The binder covers a mostly helical surface of the bacteriocin immunity protein from Streptococcus cuniculipharyngis. One part of this surface mixes tyrosines and leucines with small polar side chains, and another, near the C-terminus, is rich in leucine and alanine. The binder is a 91-residue minibinder with four helices.

Target sequence: MCLTIDKEDKLMTEQENIRQVLADPKVQAKPKLSQLFSVALTRLDTEQASQVMPSLMYDISLYLTLNHYTAPKSVLDFAQTYQKTYHQARGIGSALRMLAQSLTSLK

Starting binder sequence: SNNLFDALEYVYEHGDDTMKLAVELFEDAVVRAAGRKDLTEEERREARAEIRRRLKGLRDFVYDHSKEFGLSKGDRDRILDALAEAAEEFD

Co-folded model of the target and the binder:
């Protein structure tokens, strides 16, 4: 996995990015969103980003799916940023193959 | 390619940043579910249900955005039908 490199003097850690989302009043007003980011921030105290961030992104993706991809801009920006970082370069064909594998695994 | 693949590719290639994100997040959810080996029957049922919910959520998202992004009625209907048909496979 390669990180998308912003300007080095403007790079933010995962913790700093999560704190920015938690600082958004629109996120603070949504306890489910606030909880997802707070739990991830706490986990980063003792766990590697490579362990925490995929779990956070999964939780965000489920929230978005259930909410018509409507969320505070800070959350959408966070998801777009980290989708590029923690998403393997998987094309649409990969999704089709995974659906076929899922059907096979369920027989 | 089947109809689902064609629909996802269309949404990804012609959609705005949020639509592209929606497709990428769906792909990750499928890869994550399929990467789990030796699922119990209950876990398999839950994975199928999650995939079904995500397909319906993506269909609803495409429906909500079709007017805003100038999709033709024919293209919209083809995409919506493909997503609904795929979701039926996990019913």
């Amino acid at each position: 996995m390669c990180l998308t490199i912003d300007k080095e003097d403007k790079l933010m850690t995962e913790q700093e990015n999560i704190r920015q989302v938690l600082a958004d009043p629109k996120v603070q007003a949504k306890p489910k969103l606030s909880q997802l980011f707070s739990v991830a921030l706490t986990r980063l105290d003792t766990e590697q980003a490579s362990q925490v961030m995929p779990s956070l992104m999964y939780d965000i993706s489920l929230y978005l799916t259930l909410n018509h991809y409507t969320a505070p801009k800070s959350v959408l920006d966070f998801a777009q940023t980290y989708q590029k970082t923690y998403h393997q370069a998987r094309g649409i064909g990969s999704a089709l193959r995974m659906l076929a594998q899922s059907l096979t695994s369920l027989k | 390619s089947n109809n689902l693949f064609d629909a996802l590719e269309y949404v990804y290639e012609h959609g705005d940043d949020t639509m592209k994100l929606a497709v990428e997040l769906f792909e990750d959810a499928v890869v994550r579910a399929a990467g789990r080996k030796d699922l119990t029957e209950e876990e398999r049922r839950e994975a199928r249900a999650e995939i079904r919910r995500r397909l319906k959520g993506l269909r609803d998202f495409v429906y909500d955005h079709s007017k805003e992004f100038g999709l033709s009625k024919g293209d919209r209907d083809r995409i919506l039908d493909a997503l609904a048909e795929a979701a039926e496979e996990f019913d």

All structures and binding effects described here are predicted by computation, not measured in a laboratory.

Trial 1 changes Glu27 to Ile in binder helix 2, where the glutamate rests against target Ala95. The predicted affinity is improved, and the mutant becomes the running best. Isoleucine keeps that contact and adds target Leu99, probably because a nonpolar side chain suits this hydrophobic patch better than a carboxylate.

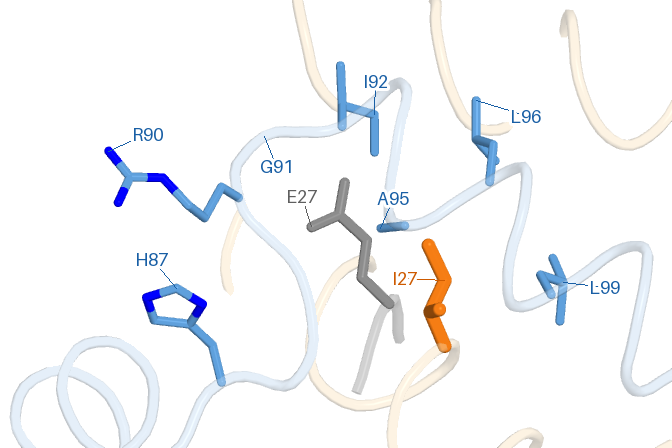
Glu27 to Ile near target Ala95, Leu96 and Leu99, with the old side chain gray, the new one orange and target residues blue. Dashes in these pictures mark polar contacts in a single prediction; only those that persist from model to model count as bonds in the text.

Trial 2 changes Gly57 to Ala in helix 3, where the glycine only grazes target Thr65 and Tyr69. There is reason to expect stronger binding, and the mutation is kept. The added methyl group meets Thr65, and alanine may also steady the helix.

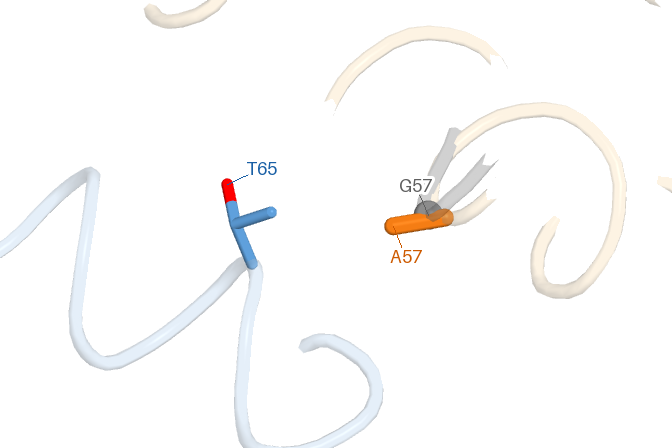
Gly57 to Ala beside target Thr65.

Trial 3 changes Ile27 to Leu, replacing a side chain that touches target Ala95 and Leu99. The mutation is predicted to be binding-neutral, so isoleucine stays. Leucine contacts target Leu96 and Leu99, suggesting that the patch accepts either aliphatic shape.

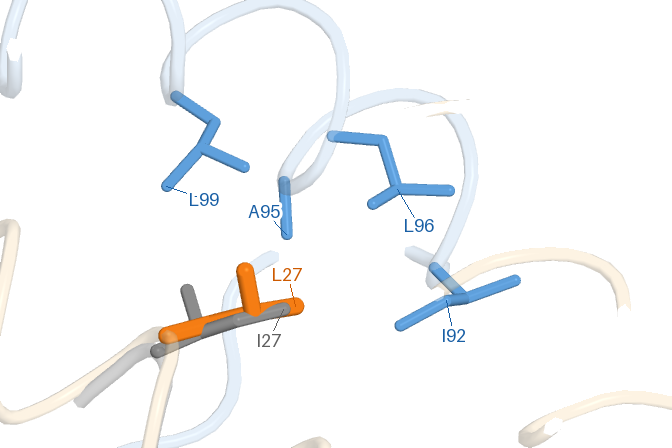
Ile27 to Leu near target Ala95, Leu96 and Leu99.

Trial 4 combines Glu24 to Leu and Val31 to Trp, at helix 2 positions touching target Gln83 and Met98, respectively. The computed affinity is essentially unaltered, and neither is kept. Both new residues retain the same partners, so the added hydrophobic bulk appears to find little use.

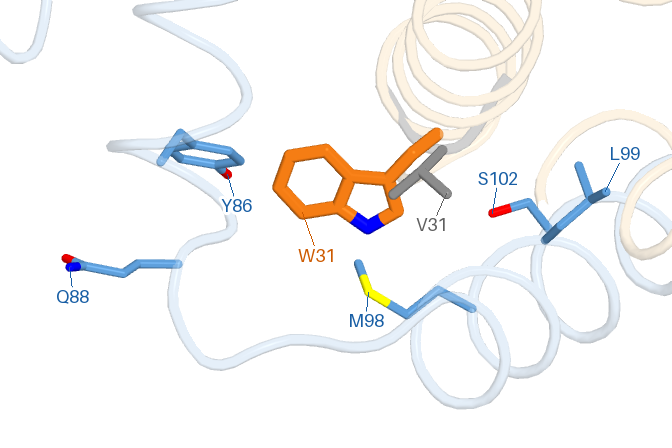
Val31 to Trp near target Tyr86, Met98 and Ser102.

Trial 5 pairs Glu24 to Asn, beside target Gln83, with Lys73 to Asp, at a helix 4 position lacking stable target contact. Binding is expected to be stronger, and both enter the running best. Asn24 still touches Gln83 and Asp73 gains no partner, so the contacts neither explain the gain nor assign it to one mutation.

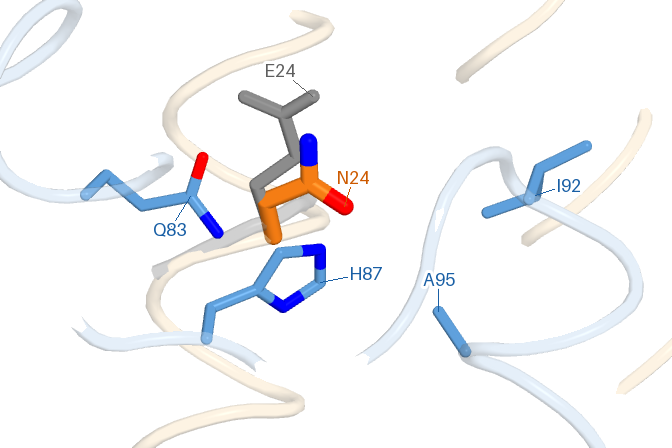
Glu24 to Asn near target Gln83 and His87.

Trial 6 combines Ala33 to Pro in helix 2 with Leu83 to Ile in helix 4. The alanine brushes target Leu106, while the leucine has no lasting target contact. The pair is a predicted loss for binding and is dropped. Contacts at both sites are unchanged, but binder Leu25 loses target Gln83. Proline may distort the helix, although its effect is not isolated.

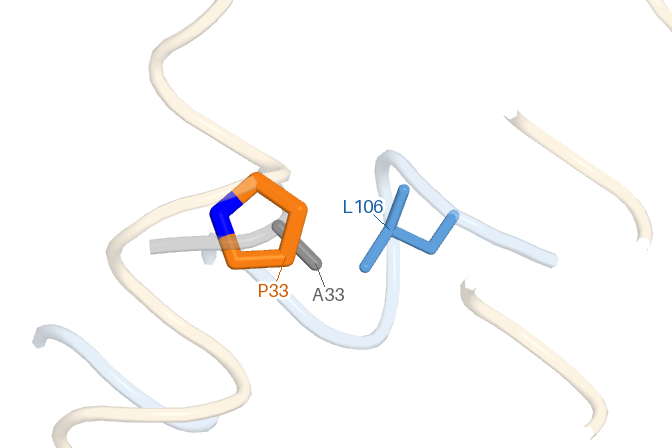
Ala33 to Pro beside target Leu106.

Trial 7 changes Glu13 to Gln in helix 1, in marginal contact with target Ile92. The modelled affinity is about the same, and glutamate stays. Glutamine is equally peripheral, suggesting that this charge matters little.

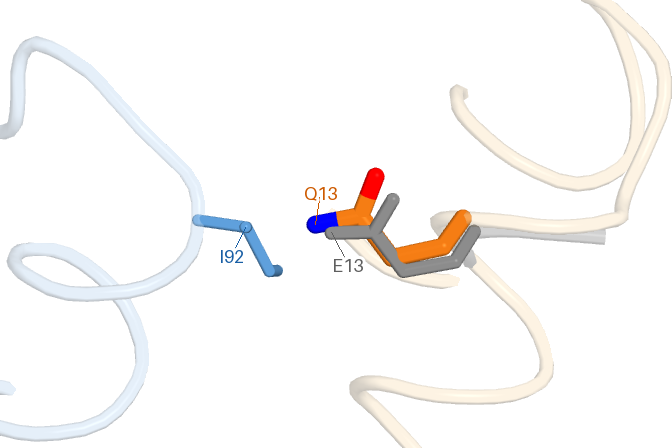
Glu13 to Gln beside target Ile92.

Trial 8 changes Arg32 to Phe in helix 2, where the arginine lies against target Tyr58. There is reason to expect weaker binding, and the mutation is discarded. The ring contacts target Pro54, Ser55 and Tyr58, but binder Glu50 loses its packing against Tyr58 and binder Arg54 its hydrogen bond to target Thr65. These losses may outweigh the gains, which include new polar links to target Arg90.

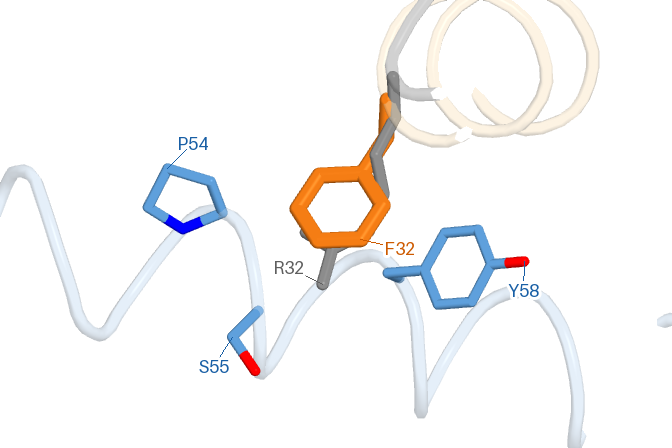
Arg32 to Phe near target Pro54, Ser55 and Tyr58.

Trial 9 combines Phe5 to Ile in helix 1 with Arg54 to Trp in helix 3. The phenylalanine touches target Leu99, Ala100 and Leu103, and the arginine hydrogen-bonds to target Ser61 and Thr65. The pair is a predicted gain for binding and is carried forward. Ile5 contacts target Leu96, Leu99 and Ala100, while Trp54 lies against target Tyr58, Ser61 and Leu62 and hydrogen-bonds to Ser61. Binder Thr18 and Met19 also reach target Tyr69. The indole plausibly helps by combining broad packing with a hydrogen-bond donor, though either mutation could contribute.

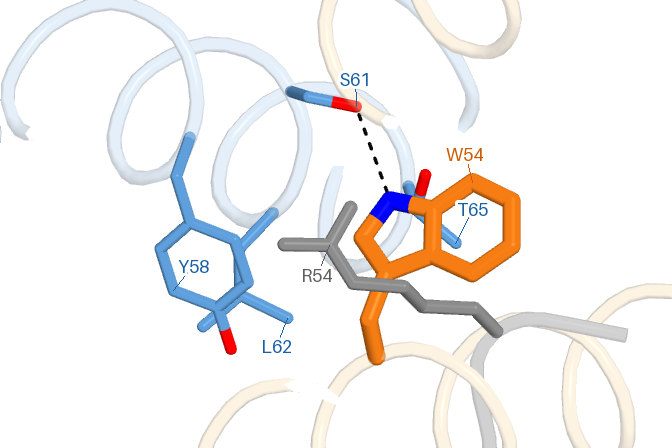
Arg54 to Trp near target Tyr58, Ser61, Leu62 and Thr65.

Trial 10 pairs Leu8 to Trp in helix 1 with Asp28 to Leu in helix 2. Leu8 sits against target Leu96, and Asp28 skims target Tyr82 and His87. The predicted affinity is severely compromised, and both are rejected. No reliable bound arrangement emerges, so contacts cannot explain the result.

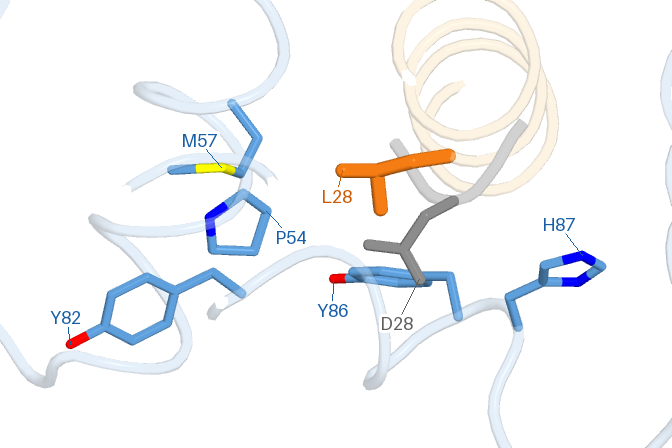
Asp28 to Leu near target Tyr82, Tyr86 and His87.

Trial 11 combines Leu25 to Tyr in helix 2 with Ile51 to Val in helix 3. The leucine nestles among target Met57, Ile60, Ser61 and Ala79, and the isoleucine touches target Leu103. Binding is expected to be much weaker, and the running best stands. Tyr25 trades Ile60 for target Leu64, Val51 scarcely reaches Leu103, and binder Thr18 and Met19 lose target Tyr69. Crowding by tyrosine, a gap left by valine, or both could be responsible.

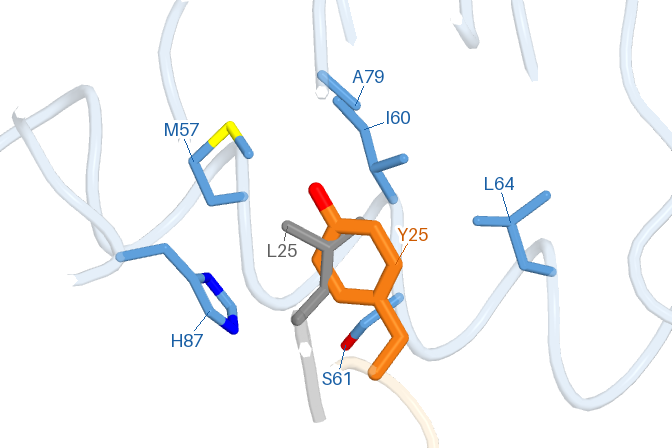
Leu25 to Tyr near target Met57, Ile60, Ser61, Leu64 and Ala79.

Trial 12 changes Ala57 to Leu, where the alanine meets target Thr65 and Leu66. This is a large predicted loss for binding, so alanine stays. Leucine keeps both partners, but binder Leu25 loses target Ile60 and Ala79, and binder Phe26 loses target Tyr58. The larger side chain probably wedges the surfaces apart.

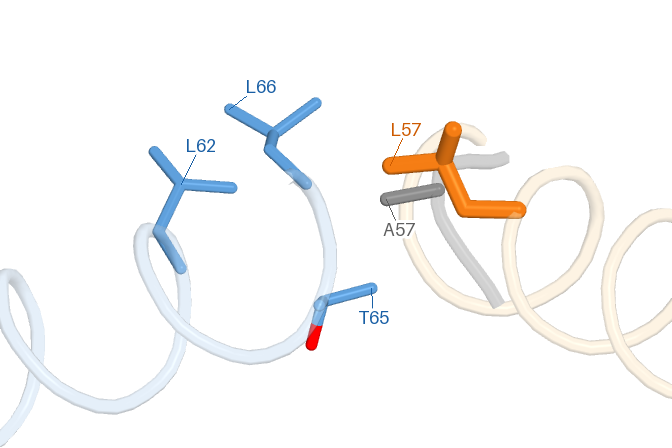
Ala57 to Leu near target Leu62, Thr65 and Leu66.

Trial 13 pairs Asn24 to Leu with Ile51 to Val, replacing residues that touch target Gln83 and Leu103, respectively. The computed affinity is sharply reduced, and neither is kept. Leu24 retains Gln83, whereas Val51 again largely loses Leu103. Because Leu24 is tolerated in trial 4, the shortened side chain at position 51 is the likelier cause, though it is not tested alone.

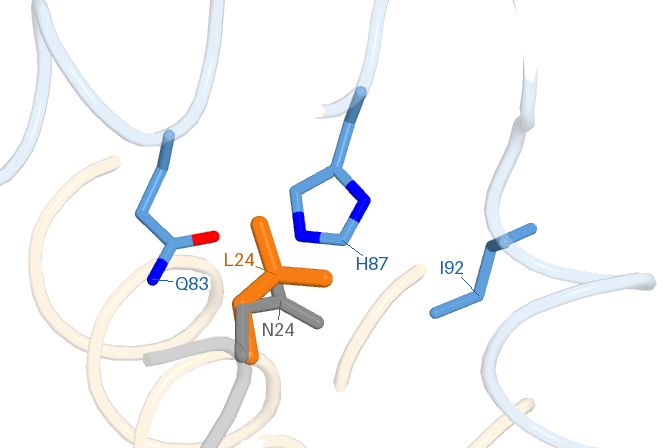
Asn24 to Leu near target Gln83, His87 and Ile92.

Trial 14 combines Arg44 to Met and Leu58 to Gln in helix 3. The arginine hydrogen-bonds to the backbone of target Ser105 and Lys107 and touches Leu106, while the leucine grazes target Thr65 and Tyr69. There is reason to expect weaker binding, and the pair is dropped. Met44 keeps only Leu106, and Gln58 contacts Thr65 and hydrogen-bonds to Tyr69. That new bond may not repay the loss of the arginine's hold on the target's C-terminus.

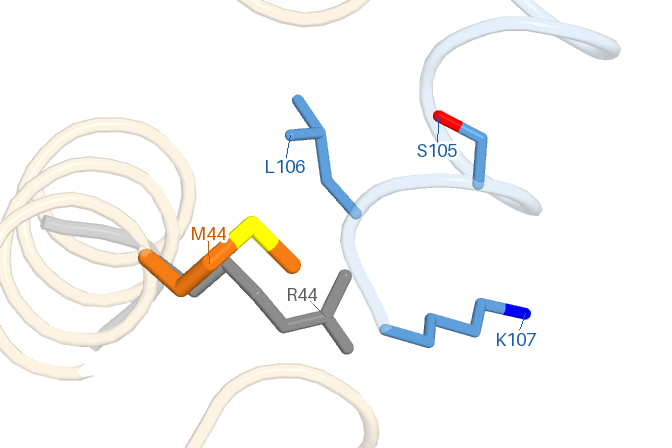
Arg44 to Met near target Ser105, Leu106 and Lys107.

Trial 15 changes Trp54 to Tyr, replacing the ring that spans target Tyr58, Ser61 and Leu62. The mutation is a modelled loss for binding, and tryptophan stays. Tyrosine touches target Ser61 and Thr65 but lacks the Ser61 hydrogen bond, which supports a role for the indole's size and donor geometry.

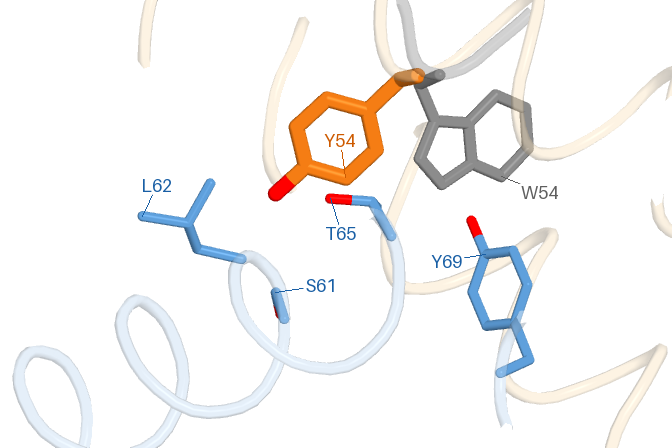
Trp54 to Tyr near target Ser61, Leu62 and Thr65, with the old binder overlaid on the new pose.

Trial 16 pairs Trp54 to Leu, at the same site, with Phe90 to Met in helix 4, where the phenylalanine touches target Leu103 and Lys107. The predicted affinity is heavily compromised, and both are rejected. Leu54 shifts to target Leu62, Thr65 and Leu66 and cannot supply the hydrogen bond, while Met90 keeps only Leu103. Removing either aromatic ring could loosen the fit.

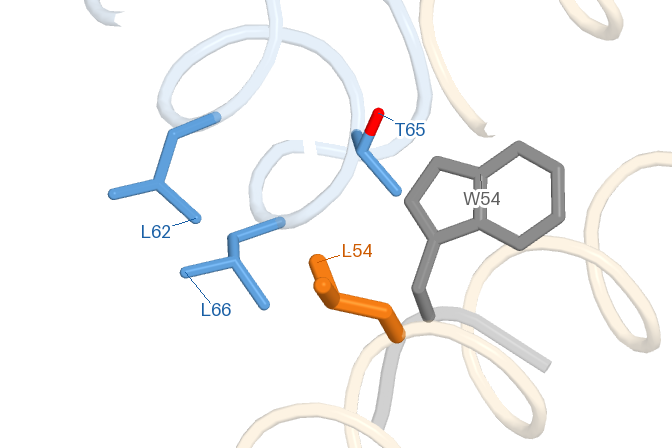
Trp54 to Leu near target Leu62, Thr65 and Leu66, with the old binder overlaid on the new pose.

Trial 17 combines Phe26 to Leu and Arg32 to Gln in helix 2. The phenylalanine bridges target Tyr58 and Leu99, and the arginine touches target Pro54. Binding is expected to be far weaker, and the running best is unchanged. Gln32 retains Pro54, but Leu26 merely brushes target Ser61, making the lost aromatic bridge the more plausible cause.

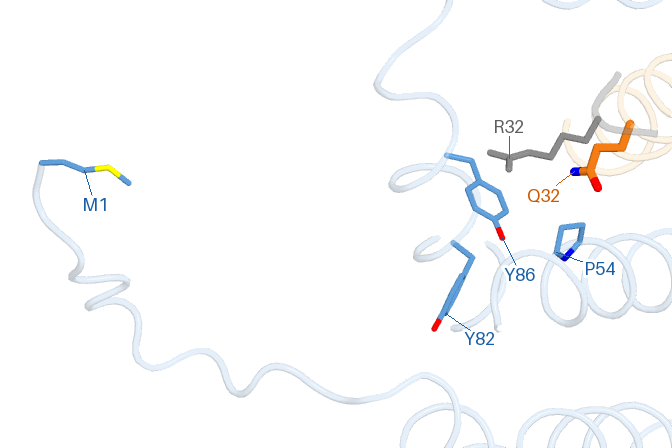
Arg32 to Gln near target Pro54, Tyr82 and Tyr86.

Trial 18 pairs Leu21 to Phe in helix 2 with Arg53 to Lys in helix 3. The leucine contacts target Ala79 and Gln80, and the arginine lies along target Leu62. The pair is a large computed loss for binding and is discarded. Phe21 meets target Leu64, Ala79 and Gln83, Lys53 gives up Leu62, and binder Ala22 loses its backbone hydrogen bond to target Ser61. The ring may displace helix 2, but the two effects cannot be separated.

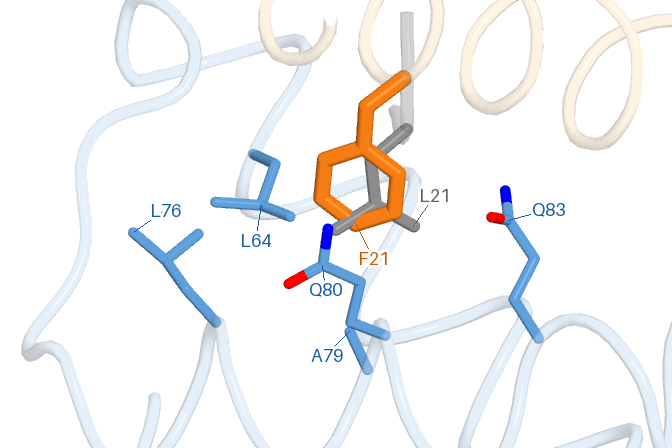
Leu21 to Phe near target Leu64, Ala79, Gln80 and Gln83.

Trial 19 changes Arg48 to Ala in helix 3, where the arginine rests on target Leu106 and Lys107. The predicted affinity is essentially unaltered, and arginine stays. Alanine hardly reaches Leu106, so these contacts appear dispensable.

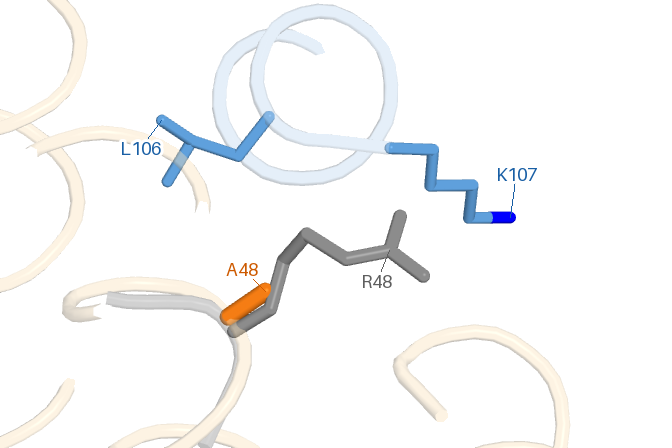
Arg48 to Ala beside target Leu106 and Lys107.

The overall best design comes from trial 9 and carries Phe5 to Ile, Glu24 to Asn, Glu27 to Ile, Arg54 to Trp, Gly57 to Ala and Lys73 to Asp. It is predicted to bind far better than the starting design, with a confidently modelled interface.

Final binder sequence: SNNLIDALEYVYEHGDDTMKLAVNLFIDAVVRAAGRKDLTEEERREARAEIRRWLKALRDFVYDHSKEFGLSDGDRDRILDALAEAAEEFD

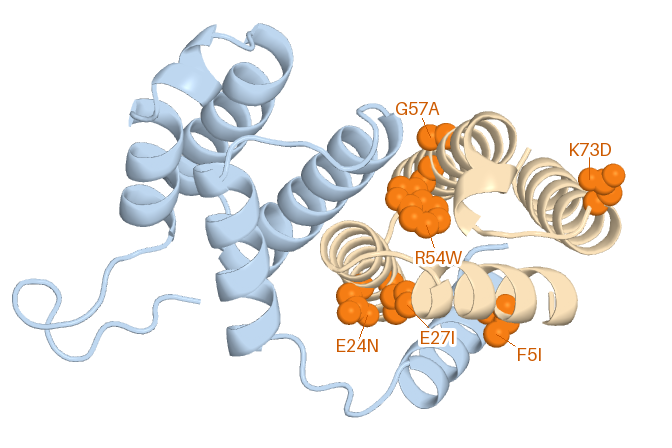
The final complex, with the target pale blue, the binder pale orange and side chains that differ from the start as orange spheres.

The predictions favor a closely fitted, largely hydrophobic interface carried by binder helices 2 and 3. The clearest preferences are isoleucine or leucine at position 27 against target Leu99, tryptophan at 54 across target Tyr58, Ser61 and Leu62, and alanine, rather than glycine or leucine, at 57 against target Thr65. Paired mutations suggest, less firmly, keeping binder Leu21, Leu25, Phe26, Ile51 and Phe90 for packing, and binder Arg44 for hydrogen bonds to the target's C-terminal backbone. The predictions disfavor phenylalanine at binder position 32, extra bulk at sites that already fit closely and, tentatively, proline within helix 2.